Designing a nanobody against a bacterial YlbF family regulator

Target, a bacterial YlbF family regulator: MNTDSVTLSPQLLAATEALAANLHQSEPFVLYRQAHDLLEADAQAQALRRQLSEAQAEVRMRQARGEVTQGDMDHLRTLHRVVQANRVILDYARTQQFAVDYLREVNREISELLGVDFASLARRPGCC

Starting nanobody, numbered sequentially rather than by an antibody scheme: QVQLQESGGGLVQAGGSLRLSCAASGRTFGLAKMAWFRQTPGKEREFVAAIILSDDRTLYADSVKGRLTISRGNAKNTVSLQMNVLKPDDTAVYYCAAKRNEFSLDYDYWGQGTQVTVSS

The two are predicted to dock like this:
Amino acid sequence: MNTDSVTLSPQLLAATEALAANLHQSEPFVLYRQAHDLLEADAQAQALRRQLSEAQAEVRMRQARGEVTQGDMDHLRTLHRVVQANRVILDYARTQQFAVDYLREVNREISELLGVDFASLARRPGCC
Amino acid sequence: QVQLQESGGGLVQAGGSLRLSCAASGRTFGLAKMAWFRQTPGKEREFVAAIILSDDRTLYADSVKGRLTISRGNAKNTVSLQMNVLKPDDTAVYYCAAKRNEFSLDYDYWGQGTQVTVSS
Repeated sequence: MNTDSVTLSPQLLAATEALAANLHQSEPFVLYRQAHDLLEADAQAQALRRQLSEAQAEVRMRQARGEVTQGDMDHLRTLHRVVQANRVILDYARTQQFAVDYLREVNREISELLGVDFASLARRPGCC
Repeated sequence: QVQLQESGGGLVQAGGSLRLSCAASGRTFGLAKMAWFRQTPGKEREFVAAIILSDDRTLYADSVKGRLTISRGNAKNTVSLQMNVLKPDDTAVYYCAAKRNEFSLDYDYWGQGTQVTVSS
């Protein structure tokens, strides 16, 4: 018998699948999925995200060489402002946080029923 | 651990139609979403369409709405892209992609691409 693997009973697996299905259909996850899909399909928003990521990488590289200029920092600041004003990107960030908050509430409920901190115990050793 | 193979590309006259297919093989259990991207020389790869494998919900870029249709193929682990009323601007290499996390902005697996050329 291989002691390195753990299998769930059929009943526990079914309960787990039901929980996942309910989470996927919940308001936080529906909104998060919708916002994700809109961002994924928005070429302008994706170009903005890429521009910001590239500018951040460039500034980091120039800082390491002592070559960063005020113009570099102004450009980066402008990109940050444009990205944060983009409705599609903003909605993705807000709905992601909403889904995270919902998952924290689910963990709180599970932990209360179990009498232990569920997410903390399930965390892989050495992670985080 | 997942291989994606595109097929169905080729040369077609403007106004014509073409159907691309993508077959997934390997460890395909657990794939959540498959998509088509395209890339023209000198430009960034752009999103075209995606399908959620659990419920067949679809998503399209504005640039292709009404003309291109993504669907599940007849064979298991296959998706298709039906391309109608093709224009010279649709000329590109079309890539199939797949991911296991629906909410990730990055795709995990990519095909080699298939060339679509639309002549005027």

Every structure and binding change here is a computational prediction, not a measurement.

1. Q: In the binder's CDR3 loop, Lys99 hydrogen-bonds to target His36 and forms a salt bridge with target Glu40, while Tyr107 rests against that glutamate and hydrogen-bonds to it. Does Lys99Tyr+Tyr107Leu leave binding intact? A: No, predicted binding is severely impaired, and the variant has no reliable placement on the target. Removing these polar partners of Glu40 is a likely cause, though neither substitution can be blamed alone.

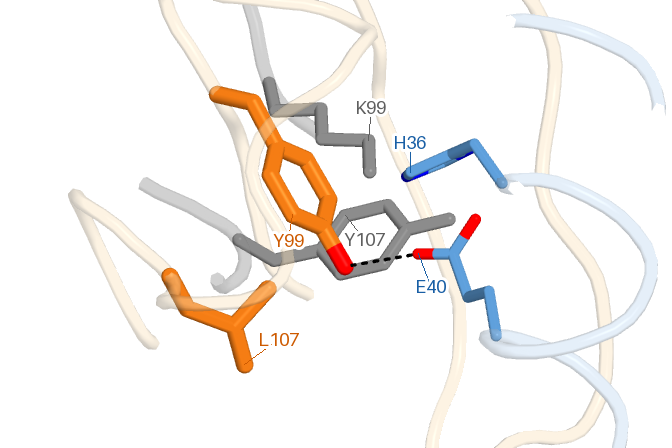
Lys99Tyr+Tyr107Leu near target His36 and Glu40, with old side chains in gray, new ones in orange and target residues in blue. Each close-up shows one of several predicted models, with close polar atoms joined by dashes; some don't hold up in repeat predictions, and the text doesn't count them.

2. Q: Binder Phe103, in CDR3, lies against target Phe29, Tyr32 and Arg33. How should Phe103Lys rank against the working design, which is still the starting nanobody? A: Far below it in predicted binding, with no dependable bound structure. Lysine probably suits this patch poorly because it replaces a flat, nonpolar ring among aromatic neighbours and brings a positive charge toward the target's arginine.

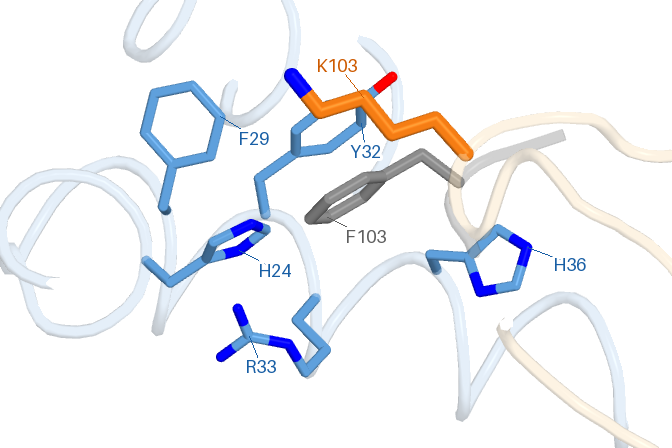
Phe103Lys laid onto the working design's pose, with target His24, Phe29, Tyr32, Arg33 and His36.

3. Q: Binder Ser104 makes a backbone hydrogen bond with target His36, and its neighbour Leu105 nestles against target His36, Leu39 and Tyr92. Briefly, what does Ser104Met+Leu105Tyr do to binding? A: It is predicted to weaken it greatly, leaving the new contacts uncertain. Both side chains grow, so they may crowd a closely fitting stretch of CDR3, but their effects cannot be separated.

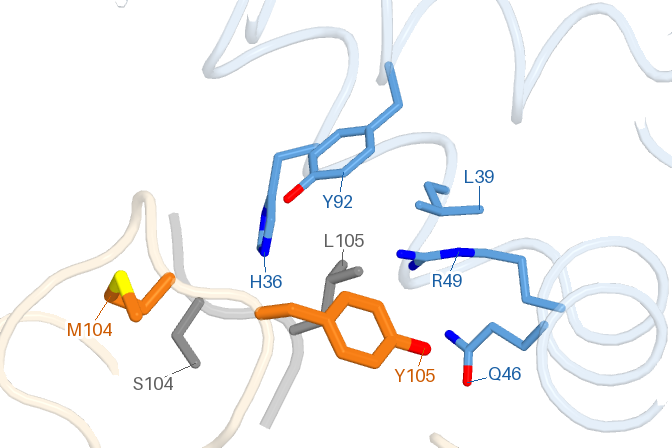
Ser104Met+Leu105Tyr with target His36, Leu39, Gln46, Arg49 and Tyr92.

4. Q: Binder Ser104 has its backbone bond with target His36, and binder Tyr107 touches and hydrogen-bonds to target Glu40. Does binding survive Ser104Ile+Tyr107Asp? A: It is predicted to suffer badly, and no convincing complex emerges. Aspartate would put a negative charge near Glu40, and branched isoleucine might strain the loop. Either could be responsible.

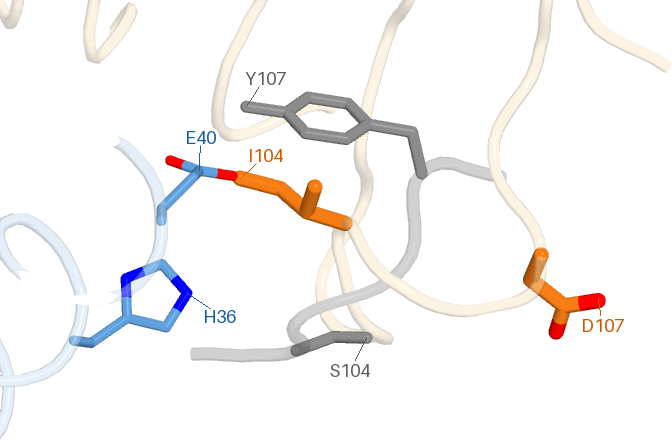
Ser104Ile+Tyr107Asp overlaid on the working design's pose, with target His36 and Glu40.

5. Q: Binder Arg57, in CDR2, forms a salt bridge with target Asp37 while sitting near the like charge of target Arg33. Where should Arg57Lys rank? A: About level with the working design in predicted binding, and it is not adopted. Lysine loses the bridge and only grazes target Arg33, while binder Glu102 is no longer close to the like-charged Asp37. A lost attraction and an eased repulsion may roughly cancel.

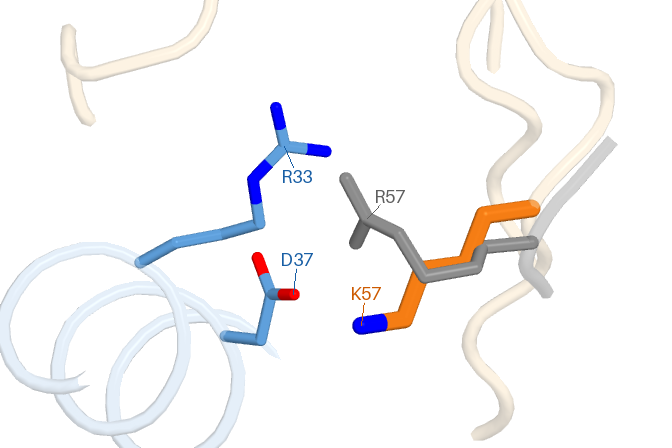
Arg57Lys with target Arg33 and Asp37.

6. Q: Binder Arg57 thus remains paired with target Asp37, near target Arg33. What does Arg57Gly mean for binding? A: A large predicted loss, with no trustworthy bound arrangement. The missing salt bridge is an incomplete explanation, since lysine loses it too. Glycine also removes the whole side chain and its charge, and may make CDR2 too flexible.

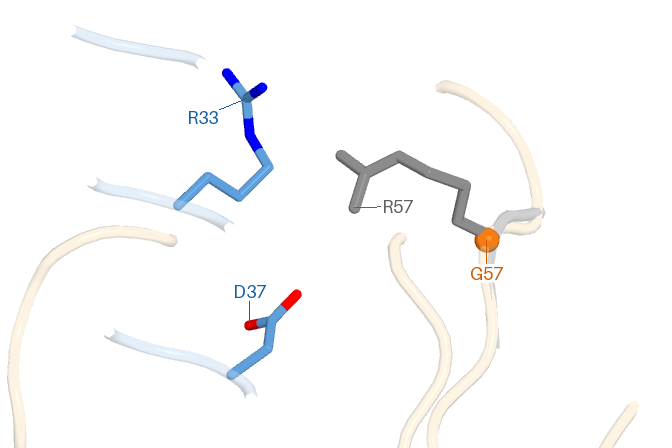
Arg57Gly laid onto the working design's pose, with target Arg33 and Asp37.

7. Q: Binder Glu102, in CDR3, lies against target Arg33 in a salt bridge, makes a backbone hydrogen bond with target His36 and sits near target Asp37. Binder Tyr107 contacts target Glu40. Does Glu102Asp+Tyr107Asp preserve binding? A: No, computed binding falls steeply, and the contacts cannot be assigned. The shorter acid at 102 may not reach its partner, and Asp107 may repel Glu40. Tyr107Asp also appears in trial 4, but neither trial isolates it.

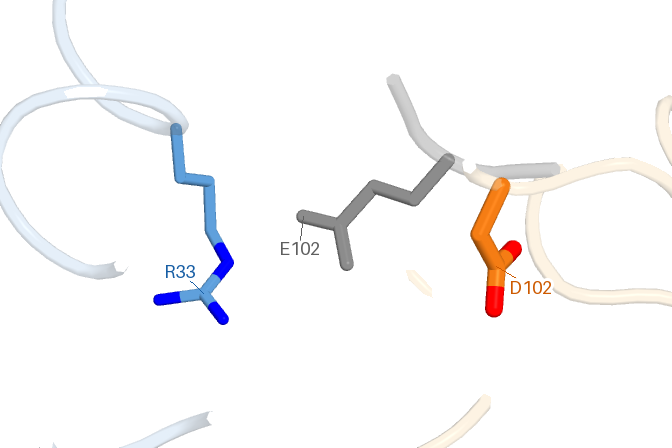
The Glu102Asp substitution overlaid on the working design's pose, with target Arg33.

8. Q: Binder Tyr107 offers target Glu40 both a ring to lean on and a hydrogen bond. How should Tyr107Phe compare with the working design? A: Predicted binding is about equal, and tyrosine stays. Phenylalanine still rests against Glu40 without the hydrogen bond, which suggests that the hydroxyl adds little and an aromatic ring is enough.

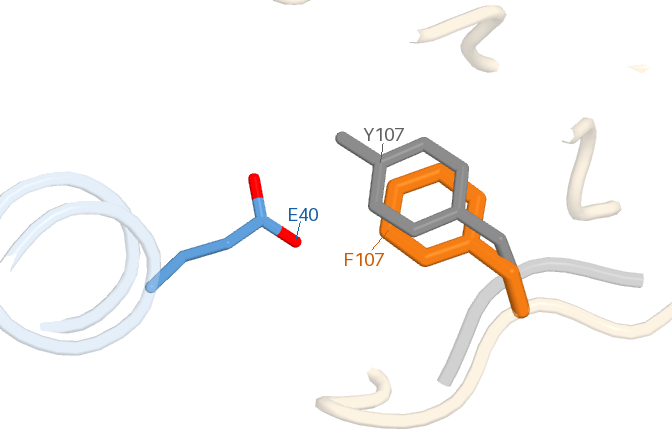
Tyr107Phe beside target Glu40.

9. Q: Binder Ala50, in CDR2, has no lasting contact with the target. In short, how does Ala50Gly affect binding? A: It improves predicted binding and joins the working design. Gly50 makes no steady contact either, but binder Leu105 now touches target Glu40, and binder Lys33 loses its salt bridge with target Asp37. Removing a methyl group may let nearby residues settle differently, although the contacts do not clearly explain the gain.

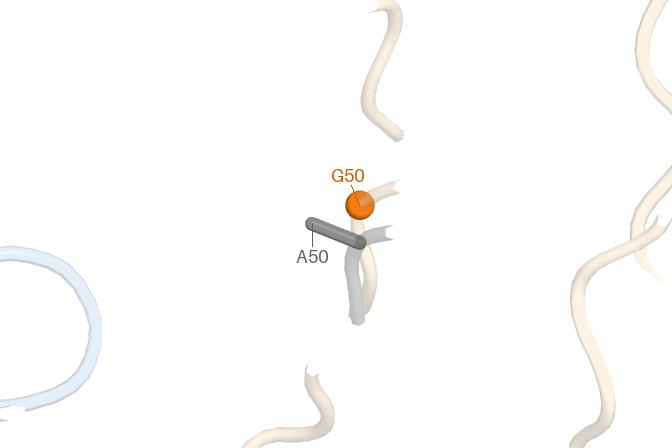
Ala50Gly, with no target residue near enough to be drawn.

10. Q: Binder Lys99 hydrogen-bonds to target His36 and pairs with the charge of target Glu40. Does Lys99Leu leave binding intact? A: No, modelled binding is far weaker, with no well-defined complex. Leucine can supply neither interaction. As with the tyrosine in trial 1, the result suggests that this site needs a positively charged hydrogen-bond donor.

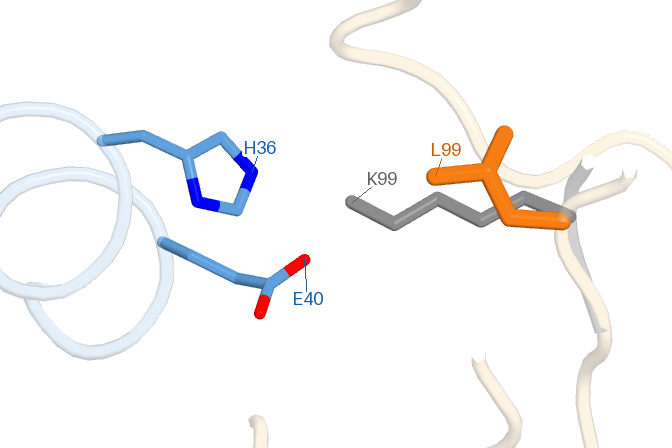
Lys99Leu laid onto the working design's pose, with target His36 and Glu40.

11. Q: With Gly50 in place, binder Arg57 bridges to target Asp37 and lies against target Arg33 despite their like charges. How should Arg57Lys rank in this setting? A: Far below the working design in predicted binding, with its placement unresolved. The same substitution is neutral in trial 5, so its effect appears to depend on position 50. Arginine's broad tip may matter more in the adjusted interface, but the contacts leave the reason open.

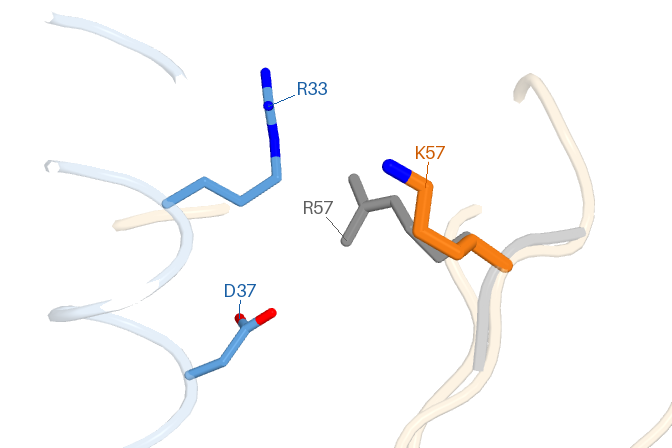
Arg57Lys overlaid on the pose of the Gly50 design, with target Arg33 and Asp37.

12. Q: Binder Glu102 keeps its salt bridge with target Arg33 and backbone bond with His36, while binder Leu105 now meets target His36, Leu39, Glu40, Arg49 and Tyr92. What does Glu102Thr+Leu105Gln do to binding? A: It sharply reduces predicted binding, and no credible docking results. Threonine lacks the negative charge, and glutamine puts a polar amide where leucine provides nonpolar packing. Either or both may account for the loss.

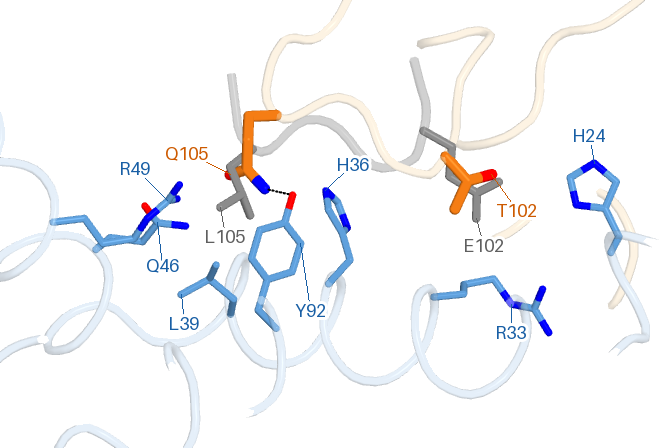
Glu102Thr+Leu105Gln with target His24, Arg33, His36, Leu39, Gln46, Arg49 and Tyr92.

13. Q: Binder Lys33, in CDR1, forms a salt bridge with target Glu40, and binder Asp56, in CDR2, has no persistent target contact. Does Lys33Arg+Asp56Gly leave binding intact? A: Yes, and it is predicted to improve it, so both substitutions are carried forward. The binder's new Arg33 lies against target His36 and bridges to target Asp37 instead of Glu40, though it is also near the target's own Arg33. Binder Arg57 gives up its bridge to Asp37, and Gly56 gains no steady contact. Arginine's longer reach and flat tip may fit better here, but Gly56 could also help by reshaping CDR2.

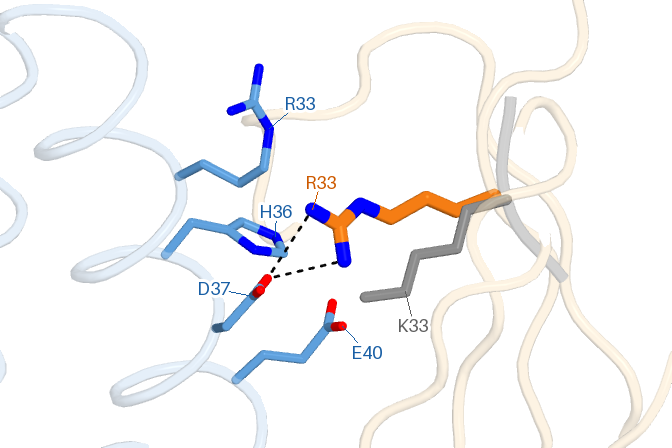
The binder's Lys33Arg substitution with target Arg33, His36, Asp37 and Glu40.

14. Q: Binder Glu102 still pairs with target Arg33 and makes a backbone hydrogen bond with target His36. Where should Glu102Gly rank against the new working design? A: Far below it in computed binding, with no reliable picture of the interface. Glycine cannot form the salt bridge, and its flexibility may also unsettle the loop that holds the backbone bond.

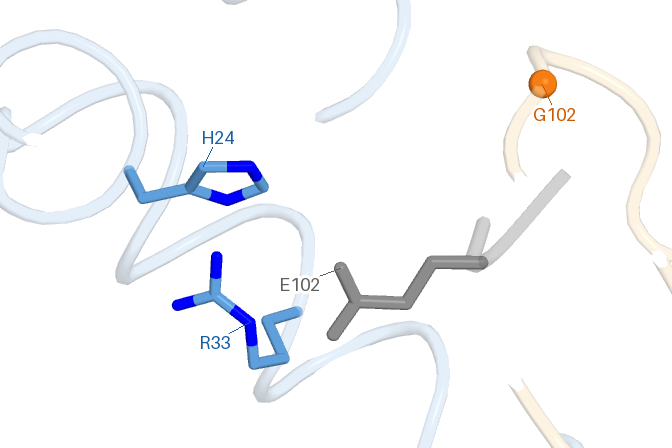
Glu102Gly laid onto the working design's pose, with target His24 and Arg33.

15. Q: Binder Arg33 rests on target His36 and bridges to target Asp37, close to target Arg33. Briefly, what does the binder substitution Arg33Ala do? A: It greatly impairs predicted binding, and the bound orientation becomes uncertain. Lysine and arginine each reach an acidic target residue from here, so a long, positive side chain probably gives more than any nearby repulsion costs.

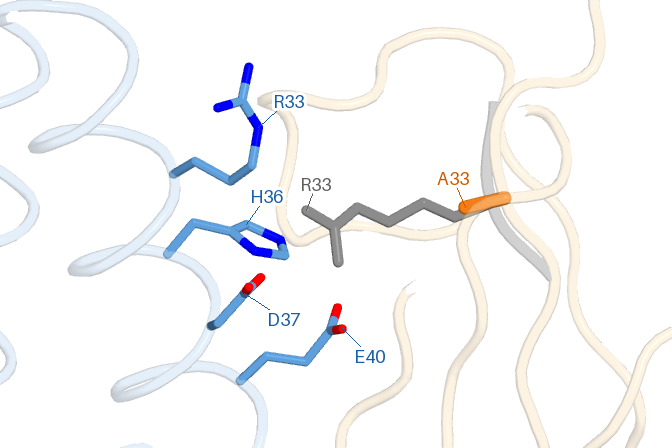
The binder's Arg33Ala substitution overlaid on the working design's pose, with target Arg33, His36, Asp37 and Glu40.

16. Q: Binder Glu102 holds its salt bridge with target Arg33 and its backbone bond with target His36. Does Glu102Asp alone preserve binding? A: No, predicted binding is impaired, though less than with glycine, and glutamate stays. Aspartate keeps the backbone bond but loses the salt bridge. Meanwhile, binder Arg33 gains a bridge to target Glu40 and no longer rests on His36. Charge alone seems insufficient at 102, where glutamate's extra methylene probably supplies the reach.

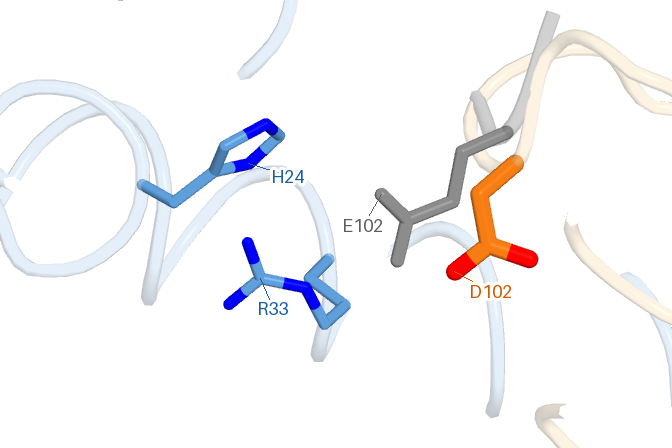
Glu102Asp with target His24 and Arg33.

The best design overall carries Lys33Arg+Ala50Gly+Asp56Gly. It is predicted to bind far better than the starting nanobody, and its interface is modelled with confidence.

Final sequence: QVQLQESGGGLVQAGGSLRLSCAASGRTFGLARMAWFRQTPGKEREFVAGIILSDGRTLYADSVKGRLTISRGNAKNTVSLQMNVLKPDDTAVYYCAAKRNEFSLDYDYWGQGTQVTVSS

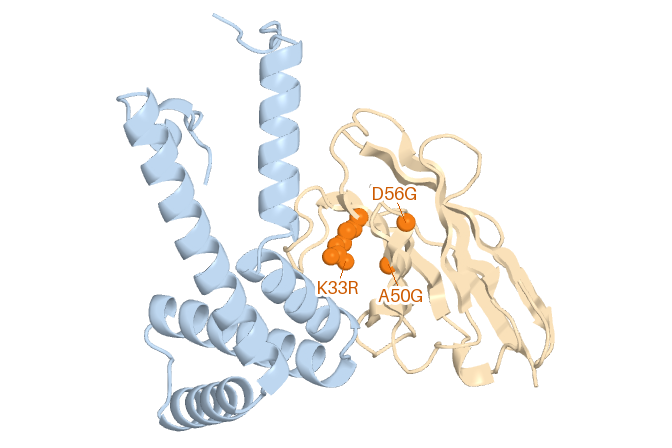
The whole final complex, with the target in pale blue, the binder in pale orange and the side chains that differ from the start as orange spheres.

The predictions favor a binder whose CDR3 fits closely along the target's helical surface from Phe29 to Glu40. They favor a positive Lys99 for target His36 and Glu40, a full-length acidic Glu102 for target Arg33, and an aromatic Phe103 against target Phe29 and Tyr32, with a backbone hydrogen bond to target Tyr92. Either tyrosine or phenylalanine serves at binder position 107. Small Ser104 and nonpolar Leu105 also look worth keeping in the binder, although the evidence comes only from paired substitutions.

Outside CDR3, the predictions favor a long, positive side chain at binder position 33, facing target Asp37 and Glu40. The best combination has arginine there, with glycines at 50 and 56, neither of which steadily touches the target. Arginine remains the safest choice at binder position 57, even without its salt bridge. Binder Glu44, Phe47 and Leu59 add packing around target Asp37, Glu40, Ala41 and Arg50, but their importance is untested.

The changes to avoid in the binder, on these predictions, are removing the charge at 33 or 99, shortening Glu102, putting lysine in place of Phe103 and stripping position 57 to glycine. An acid at 107, next to target Glu40, is also suspect, and even a conservative substitution needs checking again once another position changes.